# Variants of an antibody Fv against Serratia proteamaculans acylphosphatase

The target is acylphosphatase from Serratia proteamaculans: MTQVCIAAYVYGVVQGVGFRYNTQHQATALGLSGYARNLDDGSVEVLACGEQPQVDKLVEWLKNGGPRSARVDRVLVEPRGAADFQGFSIRY

The starting Fv, with heavy (HC) and light (LC) chains each numbered sequentially, is: VH: QVQLVQSGAEVKKPGSSVKVSCKASGGSIKYQAISWVRQAPGQGLEYLGYILLVRNKRNYNEKFKGRVTITADKSTSTAYMELSSLRSEDTAVYYCARLDGVYVHPPGSMDVWGQGTMVTVSS VL: DVVMTQSPLSLPVTLGQPASISCRSSQSLLDIFGDNQLNWFQQRPGQSPRRLIYKASNRASGVPDRFSGSGSGTDFTLKISRVEAEDVGVYYCMQSVQSPVTFGQGTKLEIK

Predicted structure:
Amino acid sequence: MTQVCIAAYVYGVVQGVGFRYNTQHQATALGLSGYARNLDDGSVEVLACGEQPQVDKLVEWLKNGGPRSARVDRVLVEPRGAADFQGFSIRY
Amino acid sequence: QVQLVQSGAEVKKPGSSVKVSCKASGGSIKYQAISWVRQAPGQGLEYLGYILLVRNKRNYNEKFKGRVTITADKSTSTAYMELSSLRSEDTAVYYCARLDGVYVHPPGSMDVWGQGTMVTVSS
Amino acid sequence: DVVMTQSPLSLPVTLGQPASISCRSSQSLLDIFGDNQLNWFQQRPGQSPRRLIYKASNRASGVPDRFSGSGSGTDFTLKISRVEAEDVGVYYCMQSVQSPVTFGQGTKLEIK
């Protein structure tokens, strides 16, 4: 019922380790839309929209380290205005 | 544990500027927000703004109408607040405070406070 | 801006008795995670503020258990079960759900 959008910025060893693909898989399984993309500072931007409980689950997964191949040092989460995405994609 | 150490007291004339520093010792401010709050003598707390370095994000209390500028230097773990066009009502103790959390919306949970910097504006 | 209103503004209390401070916000302090972003701070005379309570009801580390916070949405309360001499000071509520961060006016607690 509650539609929310957030941007999560994930810092650590998170690029070149399959992070975006695994995040896409997790987000899709949770019914979330949005995208994951690498940023120039070495972080990954994860924009996720959907039901609040499902967004919370994605954030907890990121906080707890995401995929085994990555090392997550910090997750910063910001609220975002509503956006209309078709599915969850990887952006370049 | 992390401490915030601020620069010393300043006496300024109306119309001038002041720049207060806030250095984090025992840790880094890279992923954290530094907020600035002031307190006029005998008065309550007033928010000035914050900086979140890693996202290059700044926010200012509009009440100050562009007189406040908040900057930071990651390499020295130091934040700065500059207040320009000083007036006598800007006489206050200026505090820095940080948010040490993974979930920041917007940053403003102030778990560590600096010791305060007295700025006196007098003719 | 979210307006934070404290009551009372002055609170004389007999040593050993309970104290209660109210904070009301002009709009809900629930964030997108369902947490109330309401904080309580204590400022002892001559000192910097110190966080007592975060997310409405969680005691910060090192804060005695005689301090408790409650409330949700727009109405919040800080309680001290038995006031001690060291509790003298000014208490502020603060919302951190919207920018700019805003504080209540303060409640001065003193021993009568």

All structures here are computed, and every effect on binding is a prediction drawn from them, not a measurement.

## LC Phe33→Leu

LC Phe33, in CDR-L1, rests against target Asp56 and Val77. With leucine in its place, predicted affinity rises, and this variant becomes the current lead. Leucine keeps the Asp56 contact and trades Val77 for target Val59, suggesting that a smaller, branched hydrophobic group fits this helix better.

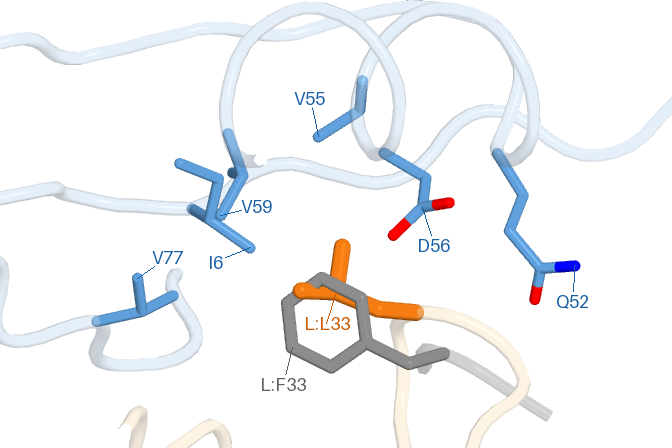
LC Phe33→Leu (old side chain gray, new orange), with target residues including Asp56, Val59 and Val77 in blue. The close-ups each come from a single predicted structure, whose polar contacts are dashed; the text counts only contacts that most of the models share.

## HC Asp100→Trp / LC Asp35→Lys

HC Asp100 forms a salt bridge with target Arg74, while LC Asp35 lies near the like-charged target Asp56. Predicted affinity falls sharply when both are replaced, and the pair is set aside. The binder cannot be placed reliably. Losing the salt bridge may contribute, but this step cannot separate the two mutations.

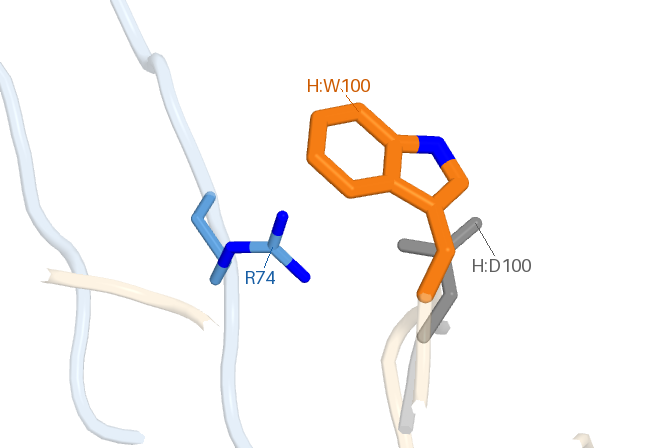
HC Asp100→Trp beside target Arg74.

## HC Gly101→Pro

In CDR-H3, HC Gly101 hydrogen-bonds to target Arg74 through its backbone. Proline brings a large fall in predicted affinity, so glycine stays. No dependable binding geometry emerges; proline's ring may forbid the backbone arrangement that this bond needs.

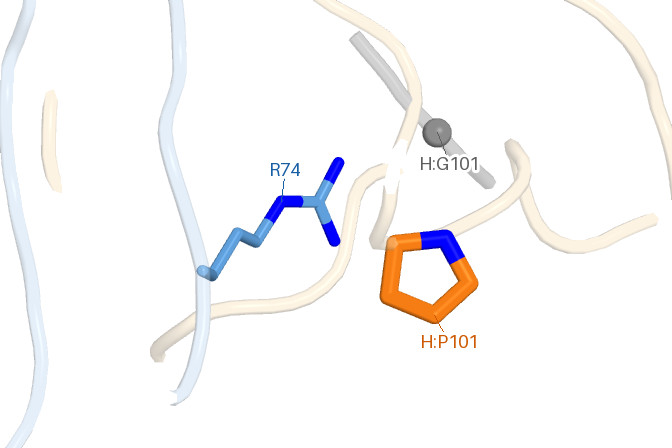
HC Gly101→Pro near target Arg74, with the old binder superposed on the new pose.

## HC Asp100→Glu

This step lengthens HC Asp100, the salt-bridge partner of target Arg74, by one methylene. Predicted affinity falls, and the current lead stands. The new pose is uncertain, but since the charge is preserved, side-chain length probably matters here.

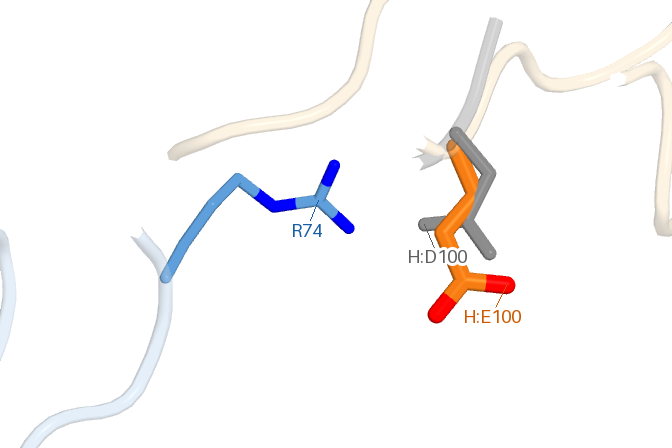
HC Asp100→Glu beside target Arg74.

## HC His105→Asp

HC His105, further along CDR-H3, touches target Pro79. Aspartate leaves predicted affinity about level and is not adopted. It lies against the like-charged target Glu78, while HC Val104 gains contact with target Leu76, so repulsion and added packing may offset each other.

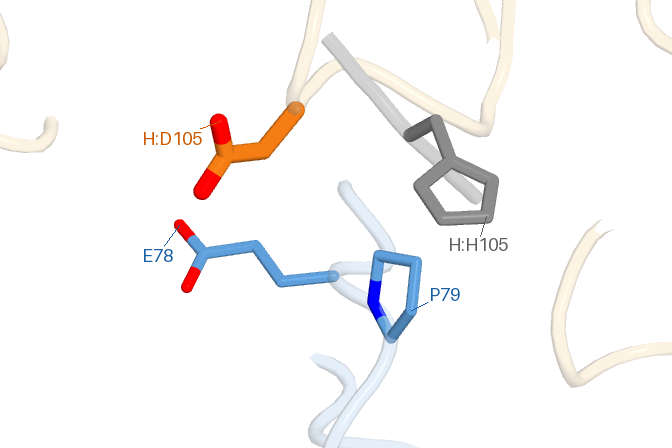
HC His105→Asp with target Glu78 and Pro79.

## HC His105→Tyr

The same histidine, against target Pro79, now becomes tyrosine. Predicted affinity probably falls, and histidine is retained. Tyrosine still meets Pro79, so the local contact explains little, although LC Ile32 and LC Leu33 lose touch with target Val4 and Val59, respectively.

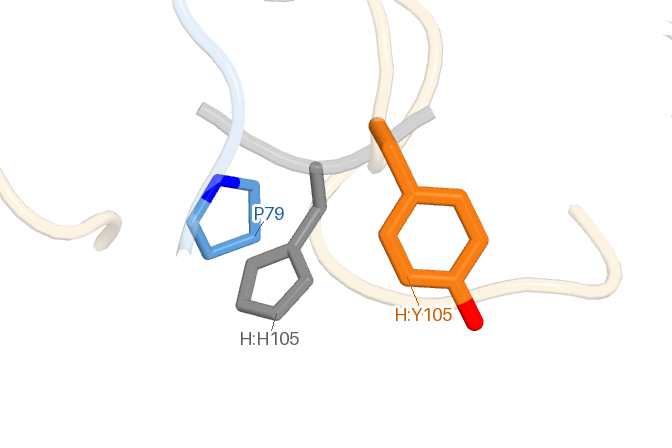
HC His105→Tyr with target Pro79.

## HC Tyr31→Trp

HC Tyr31, in CDR-H1, lies against target Tyr11 and Arg74. With tryptophan, predicted affinity falls, leaving the current lead unchanged. The indole reaches both residues, but the pose shifts and HC Val104 loses its backbone hydrogen bond with target Val77. The larger ring seems to be accommodated at the expense of other contacts.

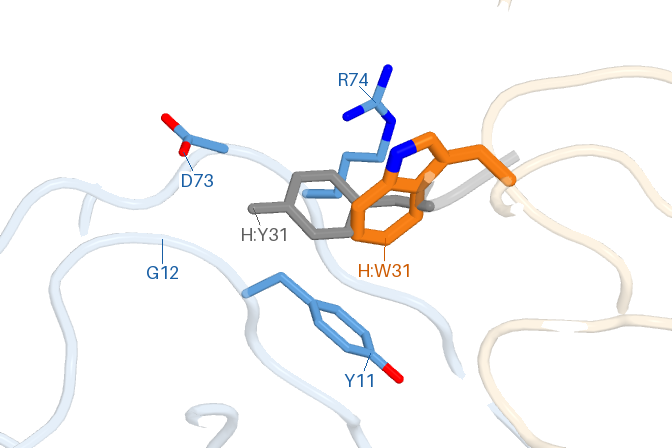
HC Tyr31→Trp among target Tyr11, Gly12, Asp73 and Arg74.

## HC Arg55→Ile

HC Arg55, in CDR-H2, leans on and hydrogen-bonds to target Tyr9, forms a salt bridge with target Glu78 and sits near target Arg80. Predicted affinity falls steeply with isoleucine, which is discarded. The complex has no well-defined arrangement, plausibly because a short, nonpolar side chain supplies neither arginine's reach nor its polar bonds.

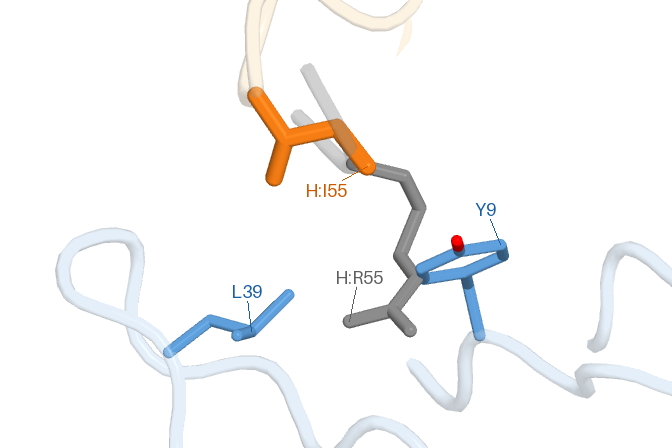
HC Arg55→Ile with target Tyr9 and Leu39, the old binder overlaid on the new pose.

## HC Tyr31→Ser

Serine removes the ring that HC Tyr31 sets against target Tyr11 and Arg74. The fall in predicted affinity is large, and tyrosine remains. No trustworthy pose results. Together with the tryptophan variant, this suggests a site that needs a ring of about tyrosine's size.

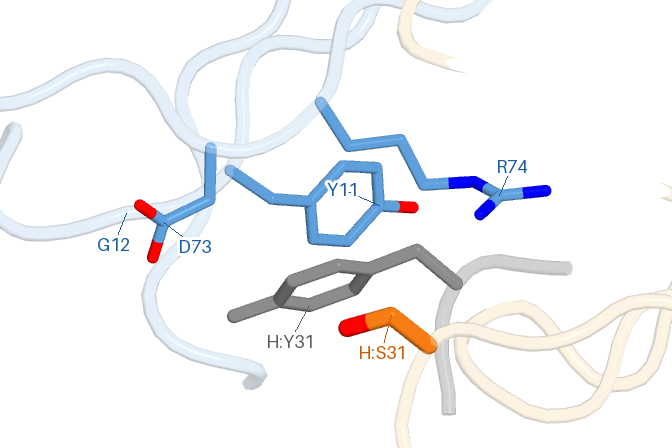
HC Tyr31→Ser among target Tyr11, Gly12, Asp73 and Arg74.

## LC Leu33→Thr

LC Leu33 contacts Asp56 and Val59 on the target helix. On mutation to threonine, predicted affinity falls a long way, so leucine is kept. The binder's position becomes uncertain; threonine is probably too short and polar for a patch that leucine or phenylalanine can cover.

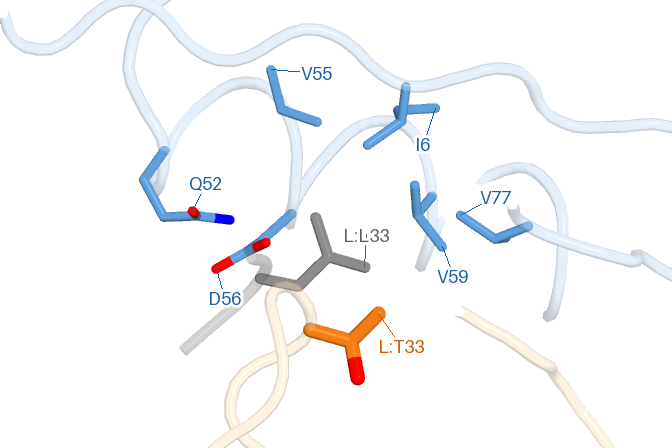
LC Leu33→Thr with target residues including Val55, Asp56 and Val59.

## HC Val102→Gln / LC Asp35→Lys

In the current lead, HC Val102 of CDR-H3 touches target Lys63, and LC Asp35 of CDR-L1 sits near target Asp56. Predicted affinity rises sharply, and both mutations are carried forward.

HC Gln102 hydrogen-bonds to Lys63 and pairs its backbone with that of target Val77. LC Lys35 replaces a likely repulsion with a salt bridge to Asp56, and LC Ile32 regains a backbone hydrogen bond to target Gln52. Neither mutation is tested alone, so the credit cannot be divided. Because this variant accommodates LC Lys35, HC Trp100 looks the likelier cause of the earlier pair's fall.

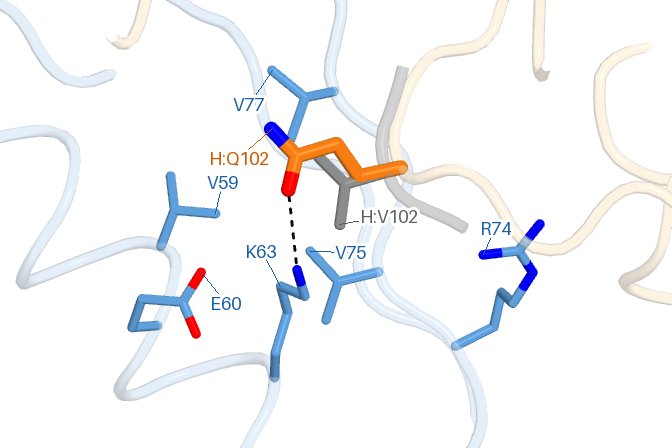
HC Val102→Gln with target residues including Lys63, Val75 and Val77.

## HC Gln32→Asp

HC Gln32, in CDR-H1, only grazes target Arg74. Predicted affinity rises with aspartate, which joins the current lead. The new carboxylate forms a salt bridge with Arg74, apparently outweighing the loss of the one between HC Arg55 and target Glu78.

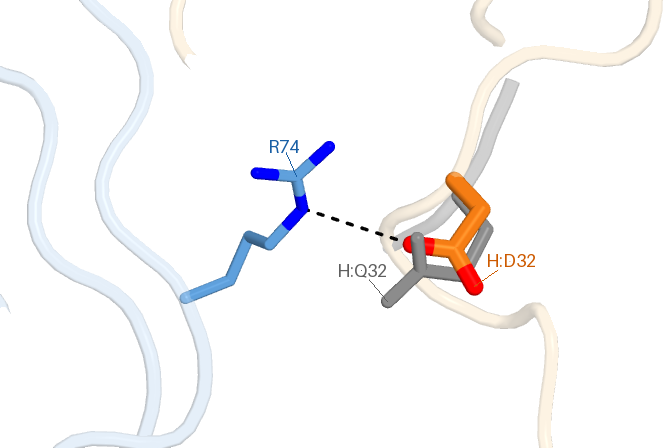
HC Gln32→Asp beside target Arg74.

## HC Leu99→Gly

HC Leu99, at the start of CDR-H3, makes marginal contact with target Arg74. Predicted affinity holds roughly steady with glycine, and leucine stays. The backbones of HC Gly99 and HC Asp100 now hydrogen-bond to Arg74, a gain that greater loop flexibility may cancel.

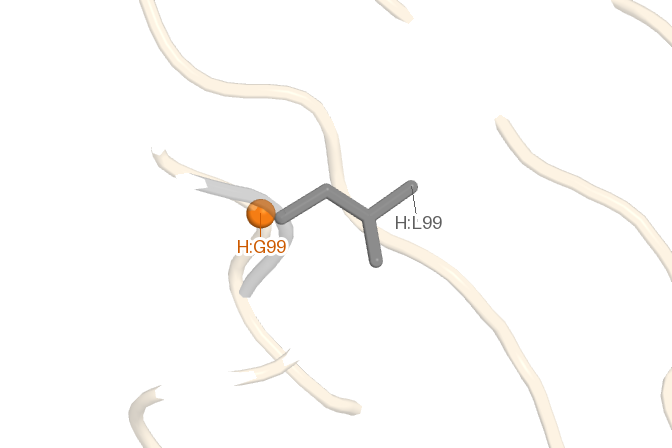
HC Leu99→Gly, with no target residue close enough to be drawn.

## HC Asp100→Trp

Tryptophan is now introduced alone at HC Asp100, which at this stage scarcely reaches target Arg74. A fall in predicted affinity is probable, and the mutation is dropped. The indole lies against Arg74 while HC Asp32 loses its salt bridge there, suggesting that the bulk disturbs a more useful interaction.

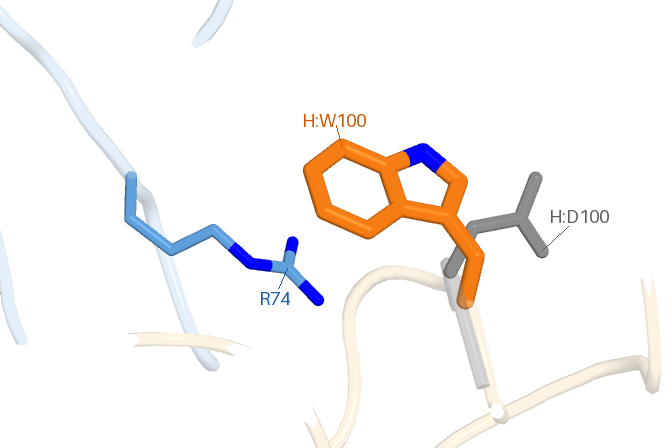
HC Asp100→Trp next to target Arg74.

## The resulting design and what the predictions favor

The best design carries HC Gln32→Asp / HC Val102→Gln / LC Phe33→Leu / LC Asp35→Lys. Its interface is modeled with confidence, and its predicted affinity is far above that of the start.

Its sequence is: VH: QVQLVQSGAEVKKPGSSVKVSCKASGGSIKYDAISWVRQAPGQGLEYLGYILLVRNKRNYNEKFKGRVTITADKSTSTAYMELSSLRSEDTAVYYCARLDGQYVHPPGSMDVWGQGTMVTVSS VL: DVVMTQSPLSLPVTLGQPASISCRSSQSLLDILGKNQLNWFQQRPGQSPRRLIYKASNRASGVPDRFSGSGSGTDFTLKISRVEAEDVGVYYCMQSVQSPVTFGQGTKLEIK

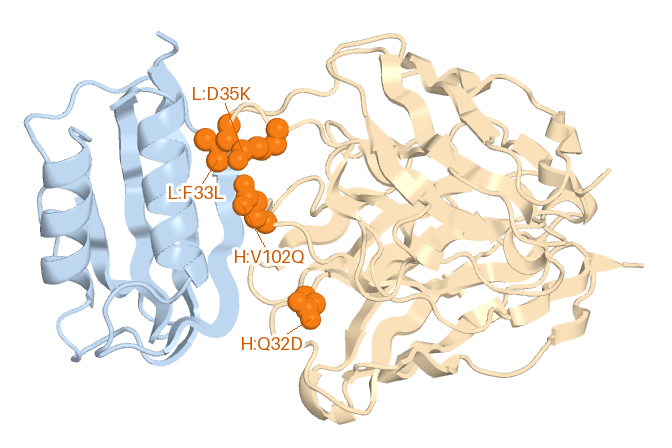
The final complex, with the target pale blue, the binder pale orange and the mutated side chains as orange spheres.

Along the target's strands, the predictions favor tyrosine at HC 31 against target Tyr11 and Arg74, aspartate at HC 32 to pair with Arg74, and arginine's long, polar side chain at HC 55 for target Tyr9. In CDR-H3 they favor a short acid at HC 100, glycine at HC 101, and backbone pairing of HC 102 and HC 104 with target Val77. Against the helix, they prefer a hydrophobic leucine at LC 33, plus the combination of glutamine at HC 102 for target Lys63 and lysine at LC 35 for target Asp56.

They disfavor a larger ring or a small side chain at HC 31, longer or bulkier residues at HC 100, proline at HC 101, isoleucine at HC 55 and a small polar residue at LC 33. The mutations tried at HC 99 and HC 105 offer no predicted gain.